# Mutating a minibinder against an AraC effector-binding domain

Target, from a Thalassotalea marina AraC effector-binding domain-containing protein: MPIEQEKFTVSIINLPDIQVATLRHIGDPNNVMTTVGKFIEWRRQYHTPPSVSDTYNLLYADPDDVEPQDYQFDICAQTDQPIENQDYGVFTQKIAGGRYAMLKFTGPDSQLSYPLSYLYGTWLEQQGHELRDAPCVIKRIKMFPDVPHHLTEIEILLPIN

Starting minibinder, 85 residues: MFRFLSRMSRSERAFALIFLSYFLQYFLRYLRDGDPEFGRNEPRYLENFREFAHDMFDDEEEFQEFLEYLESQGFDVDRLRDLYR

Predicted complex (target, then binder):
Amino acid sequence: MPIEQEKFTVSIINLPDIQVATLRHIGDPNNVMTTVGKFIEWRRQYHTPPSVSDTYNLLYADPDDVEPQDYQFDICAQTDQPIENQDYGVFTQKIAGGRYAMLKFTGPDSQLSYPLSYLYGTWLEQQGHELRDAPCVIKRIKMFPDVPHHLTEIEILLPIN
Amino acid sequence: MFRFLSRMSRSERAFALIFLSYFLQYFLRYLRDGDPEFGRNEPRYLENFREFAHDMFDDEEEFQEFLEYLESQGFDVDRLRDLYR
């Protein structure tokens, strides 16, 4: 049975531009684990652990809607200074500031379709907001194994006009 | 492909793999080397992983197959071998 009455609390917030060191994965989603591991090792060596630099992911498309070779996923760490690292392929970009719909979600990533469907399918229609041409942003708040995996916490940040 | 992944849509698999990658790299490499309190925190990390393993795998055989896959990818899984039990 679909969860017809499930509602999520969504807030409208304003964000500044957020500068992030980024490792971009392009290709089969099943290979993302290698890319994430490479970035985490980079963070360890370059002193940007989650305790001092916020972790973001940028989502450009639903994996079900693109061919695997075209799937893109950005893993990011907030940084105060531009970072260029040719050995790891890490580069600096900005998460554009402005208005965002923010939804806090507790649960494993395998359940992300529920809050995302609510945001894109229900909330936008009811509120009349329009999307900006920018990726959906995931901010990682509480990460496994610091907390049990069912208590993992993220903010889903949907850029709106 | 492991059975728990085959029960998921492509979107769910992609996200689950990202989540699992964070755990493996964060626990096995980053926290061990970068957490000055790792000795105090390790029992909590292992218990959280044990819970995760029981939620994601049907039995010890599936868990051990997963560990063998991780070893084939270069991960050190020695501390996890007895964790499902």
């Amino acid at each position: 049975m679909p969860i017809e009455q499930e509602k999520f609390t969504v807030s409208i917030i304003n964000l500044p531009d957020i500068q992030v060191a980024t490792l971009r994965h392009i290709g089969d989603p099943n290979n993302v684990m290698t890319t994430v591991g490479k970035f985490i090792e980079w963070r360890r060596q370059y002193h940007t652990p989650p305790s001092v630099s916020d972790t973001y992911n940028l989502l450009y498309a639903d994996p079900d809607d693109v061919e695997p070779q075209d799937y893109q996923f950005d893993i990011c760490a907030q940084t105060d200074q531009p970072i260029e690292n040719q050995d790891y392929g890490v580069f600096t970009q900005k998460i554009a500031g402005g208005r965002y719909a923010m939804l806090k979600f507790t649960g494993p990533d395998s359940q992300l379709s529920y809050p995302l469907s609510y945001l894109y399918g229900t909330w936008l229609e009811q509120q009349g907001h329009e999307l900006r041409d920018a990726p959906c942003v995931i901010k990682r708040i509480k990460m496994f194994p610091d907390v049990p995996h069912h208590l993992t916490e993220i903010e889903i940040l949907l850029p709106i006009n | 492909m492991f059975r728990f992944l085959s029960r998921m849509s492509r979107s769910e698999r992609a996200f689950a793999l990202i989540f699992l990658s964070y755990f493996l790299q964060y626990f096995l490499r980053y926290l061990r080397d970068g957490d000055p309190e790792f000795g105090r925190n390790e029992p909590r990390y292992l218990e959280n992983f044990r819970e995760f393993a029981h939620d994601m795998f049907d039995d010890e055989e599936e868990f051990q197959e997963f560990l063998e896959y991780l070893e084939s990818q270069g991960f050190d899984v020695d501390r996890l071998r007895d964790l499902y039990r």

The site has a largely hydrophobic floor of target strands (T55, N57, L59, F73, I75), bordered by a helix (V32 to R44) and by the stretches around P63 and F144. The binder lays helix 2 across this floor, while helix 3 meets the target's F144 loop.

All structures and binding outcomes here are computed, not measured. Mutations always refer to binder residues, and each trial starts from the best design so far.

## Trial 1: F19->K, N48->P, E51->K, L70->V

Would this variant bind less well than the starting design?

Prediction: Yes, far less well.

The variant cannot be placed reliably, so its contacts are unknown. Binder F19 originally rests against target D109, F144, H149 and T152, and binder N48 hydrogen-bonds to the backbone of target P145. Burying a charge and putting proline into helix 3 are both plausible costs.

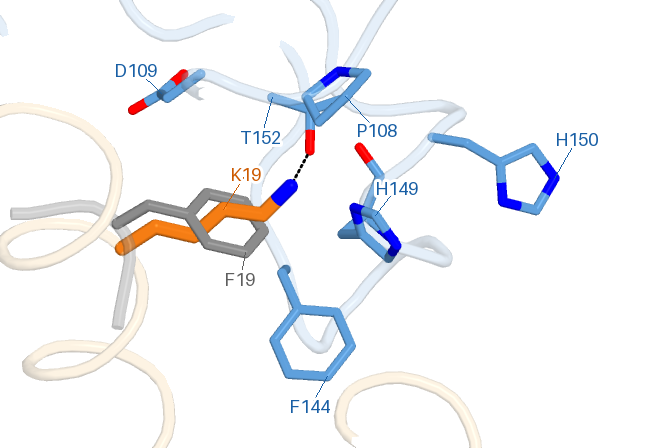
F19->K near target D109, F144 and H149, with the old side chain gray, the new one orange and target residues blue. Each close-up shows one of several predicted models, with close polar atoms joined by dashes; the text counts only contacts that most of the models share.

## Trial 2: A16->V, I18->M, S21->A, Y22->T

Would these helix 2 mutations make a stronger or a weaker candidate?

Prediction: Stronger, it seems. All four are carried forward.

Binder V16 now meets target S110, and M18 trades target V32 for N57 and L59 while keeping F73. Binder A21 takes up target V32. T22 gives up tyrosine's broad packing but retains the hydrogen bond to target N57. Smaller side chains may let the helix settle better, though no single mutation can be credited.

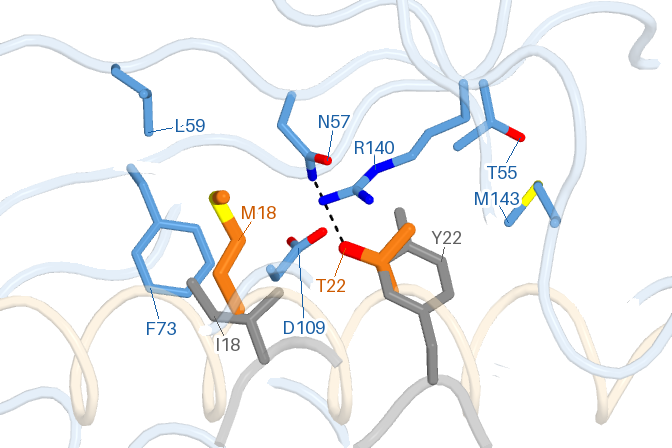
Y22->T and I18->M with target T55, N57, L59 and F73.

## Trial 3: L5->I, Y26->K, Y30->F, D33->S

How would you describe the impact of these mutations on binding?

Prediction: Negligible, most likely. They are not kept.

At binder position 26, lysine swaps tyrosine's hydrogen bond to target D146 for one to T55 and still touches M143. Binder S33 loses the salt bridge to target R43, while positions 5 and 30 contribute little either way. New contacts may offset the lost ones.

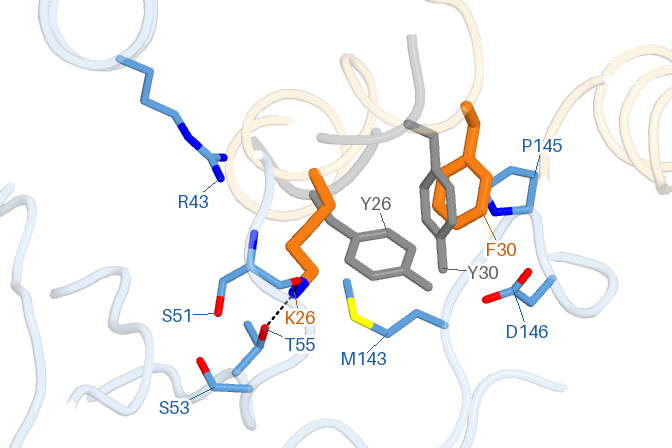
Y26->K and Y30->F with target T55, M143, P145 and D146.

## Trial 4: L17->E, R29->N, N48->D, F52->W

Say we engineer these into the binder. Gain, loss, or no real change?

Prediction: A large loss.

No dependable binding arrangement emerges. Binder L17 normally lies against target P29 and V32, an unwelcoming place for a charge. Aspartate at 48 also lacks the amide that can donate a hydrogen bond to the backbone of target P145. Either could contribute.

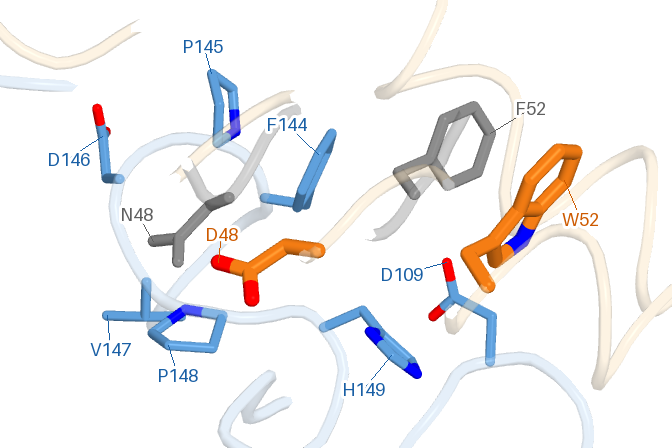
N48->D and F52->W with target F144, P145, P148 and H149.

## Trial 5: F15->K, F23->M, Y30->K, L70->D

Would this variant bind less well than the best design so far?

Prediction: Yes, less well.

The binder docks differently. Its F15 fits among target P63, D109, L112 and L116, whereas K15 lies by target N30. Binder position 23 leaves target F144 and P145 for I40. Losing these aromatic rings may unseat helix 2.

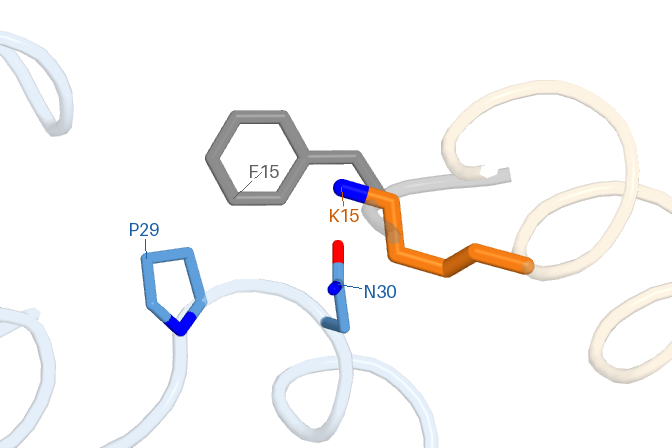
F15->K near target P29 and N30, with the old binder laid onto the new pose.

## Trial 6: F15->I, F49->R, D55->V, F75->L

Is this variant a stronger or a weaker candidate for binding?

Prediction: Much weaker, it seems.

Its placement is too uncertain to show new contacts. The mutations touch several patches at once: binder F15 by target L112, F49 by target F144, D55 by target H149 and F75 by target I40. Removing three rings and a hydrogen-bonding group may be too much together.

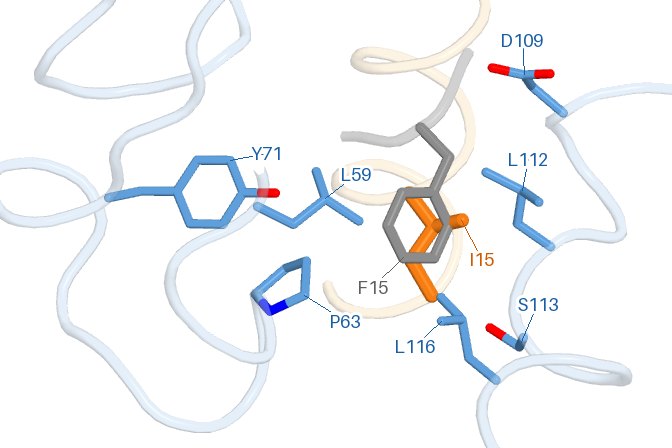
F15->I near target P63, L112 and L116, with the variant laid onto the earlier design's pose.

## Trial 7: R10->W, F23->L

What impact would this pair have on binding?

Prediction: Negative, most likely.

Binder W10 exchanges arginine's hydrogen bond to the backbone of target V66 for one to P63, and leans on target P29, P63 and P68. Binder L23 keeps target F144 but loses P145. That loss may matter, but with contacts also gained elsewhere, the cause is unclear.

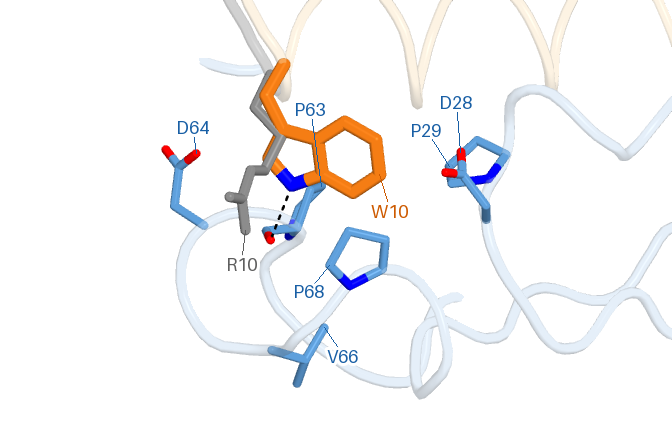
R10->W with target P29, P63, V66 and P68.

## Trial 8: Q25->V, F57->M

Suppose we make both mutations. Gain, loss, or no real change in binding?

Prediction: Gain. Both are carried forward.

Binder Q25, on helix 2, touches target F39, and valine adds target V36 and I75. A compact nonpolar side chain plausibly suits this greasy patch better than an amide. Binder loop position 57 makes no lasting target contact before or after, though an indirect effect remains possible.

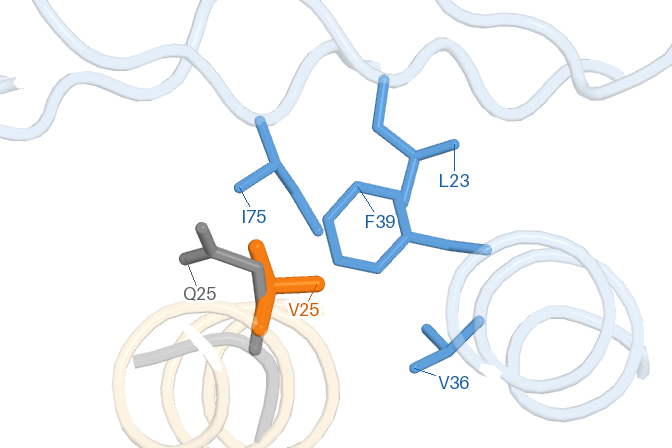
Q25->V with target L23, V36, F39 and I75.

## Trial 9: F52->L, Q73->M

Would this pair leave the design binding less well?

Prediction: No, about as well. The best design so far is unchanged.

On binder helix 3, L52 meets target F144 and H149 just as phenylalanine does, suggesting that the ring is dispensable. On helix 4, M73 firms up a glancing contact with target M33, without evident net benefit.

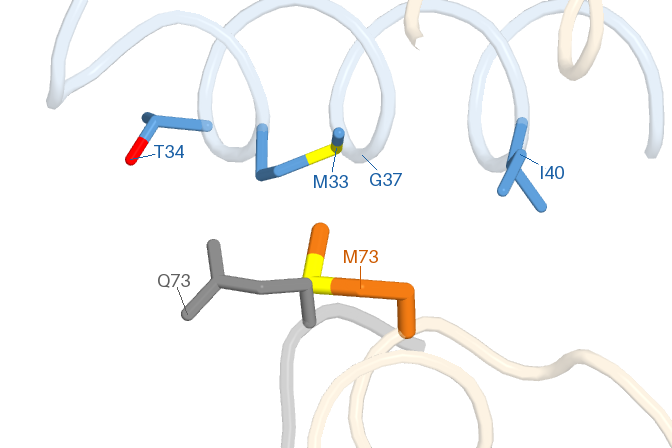
Q73->M with target M33, T34, G37 and I40.

## Trial 10: V25->H, F52->L

Does this combination make a stronger or a weaker candidate?

Prediction: Weaker, it seems.

Binder H25 leaves valine's patch of target V36, F39 and I75 for G37 and I40. The binder shifts, and its M18 loses target L59. Since L52 keeps its partners and is tolerated in trial 9, the larger, more polar histidine is the likelier cause.

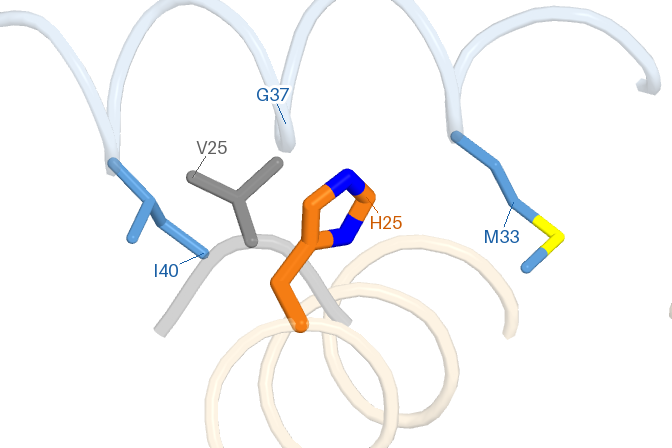
V25->H near target M33, G37 and I40, with the old binder laid onto the new pose.

## Trial 11: F15->V, F52->W, D55->S, Q73->N

How would these mutations affect binding?

Prediction: Negatively, most likely.

Binder V15 still reaches target D109 and L112, but no longer P63 or L116. W52 keeps its neighbors, S55 still hydrogen-bonds to target H149 with less packing, and N73 touches target M33. An underfilled pocket at binder position 15 is a reasonable but unproven explanation.

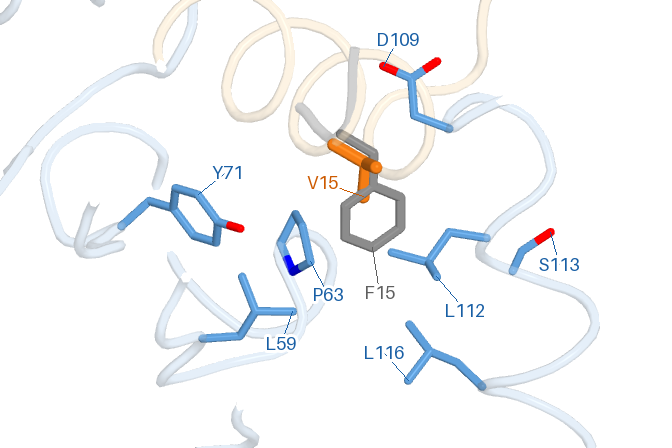
F15->V with target P63, D109, L112 and L116.

## Trial 12: R29->V, F52->L, Y69->L, Q73->M

Say we build in these four. Gain, loss, or no real change?

Prediction: Gain. All four are carried forward.

Binder V29 gives up arginine's hydrogen bonds to target S53 and T55 and nestles against F39, R43 and P50. L52 and L69 keep their positions' partners, while M73 now spans target M33, V36 and I40. Because F52->L with Q73->M is neutral in trial 9, the predicted gain seems to need R29->V, Y69->L or both, perhaps through closer nonpolar packing along the target helix.

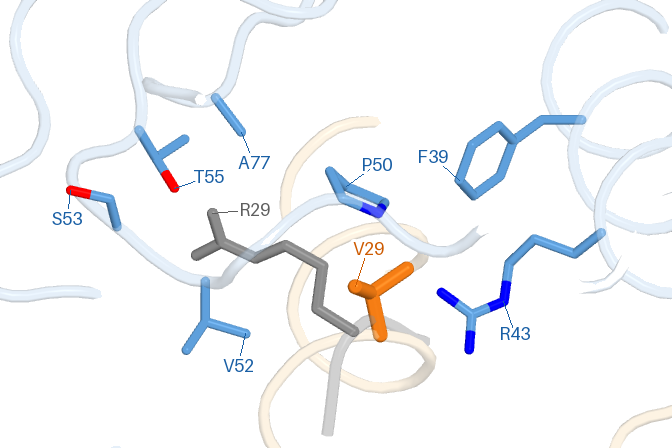
R29->V with target F39, R43, P50, S53 and T55.

## Trial 13: M18->D, F23->M, Y30->F, F49->L

Would this variant bind less well than the best design so far?

Prediction: Yes, less well.

Binder D18 hydrogen-bonds to target Y71 and keeps F73, but loses methionine's contacts with target N57 and L59. M23 and L49 both retain target F144, though M23 loses target P145, and position 30 moves from target V52 to R44. A charge on the hydrophobic floor may cost more than its hydrogen bond repays.

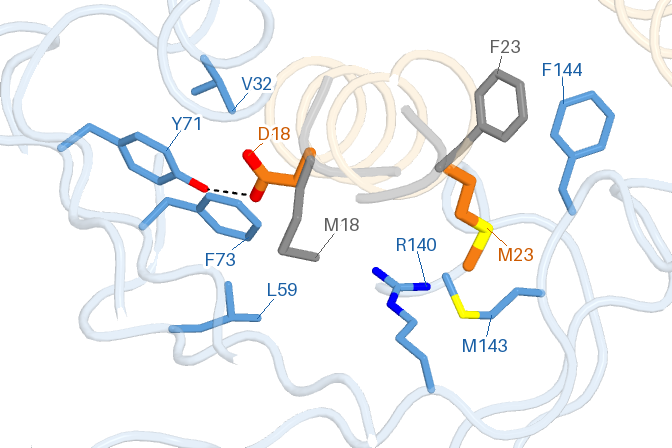
M18->D and F23->M with target L59, Y71, F73, M143 and F144.

## Trial 14: R10->N, T22->F, Y45->R, D55->G

Would these mutations give a stronger or a weaker candidate?

Prediction: Far weaker, it seems.

Binder F22 presses against target T55, N57 and I75 but cannot make threonine's hydrogen bond to N57. N10 loses arginine's bonds to the target backbone, G55 lets go of target H149, and binder Y26 loses target D146. R45 gains a salt bridge to that aspartate, but the lost hydrogen bonds probably outweigh it. Glycine may also loosen helix 3.

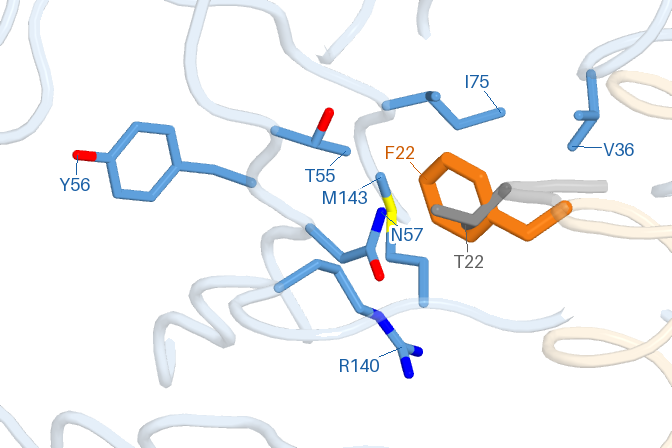
T22->F with target T55, N57 and I75.

## Trial 15: M8->L, A14->V

How would you describe this pair's effect on binding?

Prediction: Negligible, most likely. Neither is kept.

Binder loop position 8 has no stable target contact with either side chain. V14 sits against target P29, P63 and Y71, as alanine does, so the extra bulk appears tolerated but unrewarded.

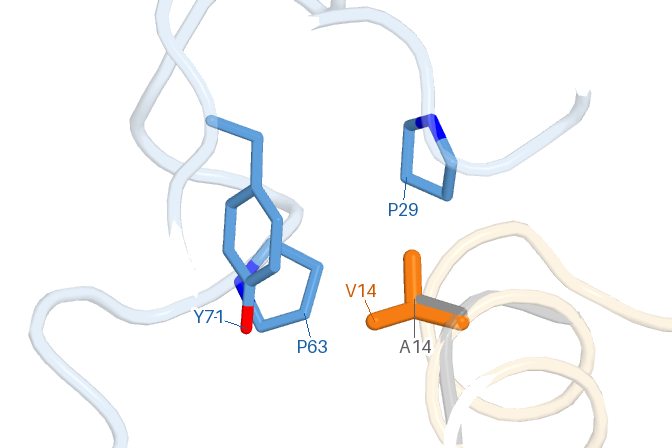
A14->V with target P29, P63 and Y71.

## Trial 16: R10->M, E12->Y, L24->Q, M73->L

Suppose we introduce this set. Gain, loss, or no real change?

Prediction: A large loss.

The binder adopts another pose. Its position 10 loses hydrogen bonds to the backbone of target P63 and V66, and Y12 finds no steady partner. Position 24 moves from target M33 to F144, while position 73 leaves target M33, V36 and I40. Some of these losses may follow from the rearrangement instead of causing it.

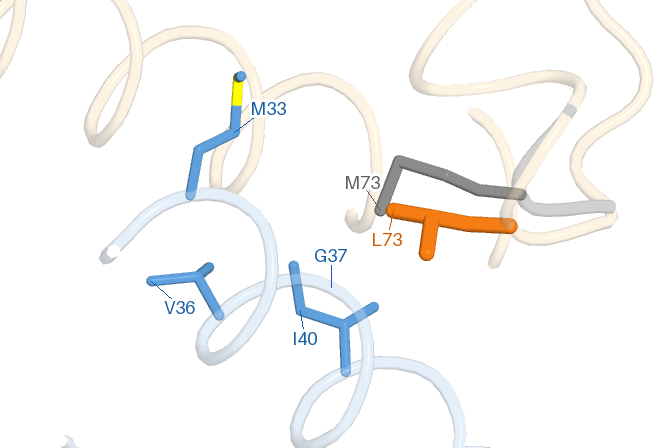
M73->L with target M33, V36, G37 and I40.

## Trial 17: R13->N, F19->V, L31->F, L69->R

Would this variant bind the target less well?

Prediction: Yes, far less well.

Binder V19 still touches target D109 and F144, and position 13 stays marginal. However, position 31 loses target P145 and position 69 loses target M33. The binder slips, pulling its A14 off target P29 and P63. Reduced bulk at 19 and a charge at 69 may both contribute.

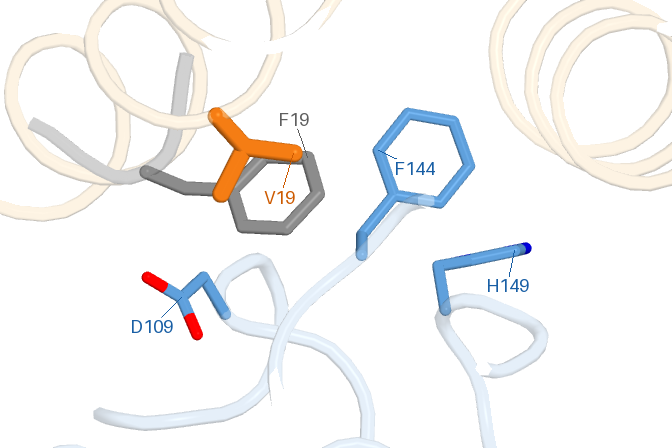
F19->V with target D109, F144 and H149.

## The resulting design

The overall best comes from trial 12 and is predicted to bind far better than the start, with a confidently modelled interface. It carries A16->V, I18->M, S21->A, Y22->T, Q25->V, R29->V, F52->L, F57->M, Y69->L and Q73->M.

Final sequence: MFRFLSRMSRSERAFVLMFLATFLVYFLVYLRDGDPEFGRNEPRYLENFRELAHDMMDDEEEFQEFLELLESMGFDVDRLRDLYR

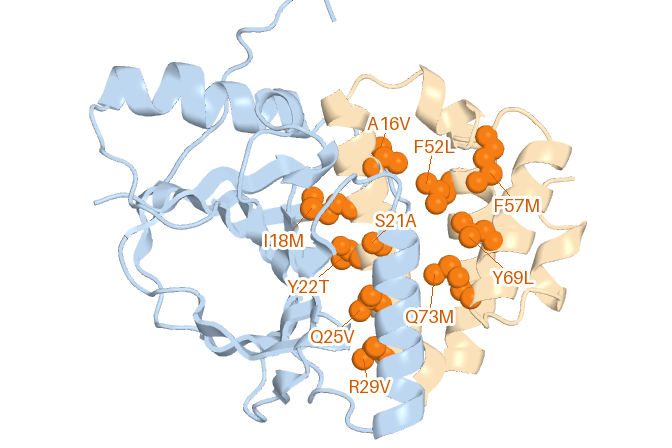
The final complex, with the target pale blue, the binder pale orange and side chains that differ from the start as orange spheres.

## What this target wants from a binder

The predictions favor a mostly nonpolar helix 2, although grouped mutations make each position's role an inference. Aromatic rings suit binder position 15, against target P63, L112 and L116, and positions 19 and 23, against target F144. Methionine suits 18 on the strand floor, and compact valines suit 25 and 29 beside target F39. Binder L24, L69 and M73 add nonpolar cover around target M33.

The favored designs also keep specific hydrogen bonds: binder T22 to target N57, R10 to the target backbone near V66, N48 to the backbone of target P145, and D55 to target H149. Binder position 14 accepts alanine or valine, and 52 accepts phenylalanine or leucine.

The predictions disfavor variants with charges at binder positions 15, 17, 18 or 19, smaller replacements for F15, F19 or F23, histidine at 25, or several of those hydrogen bonds removed together.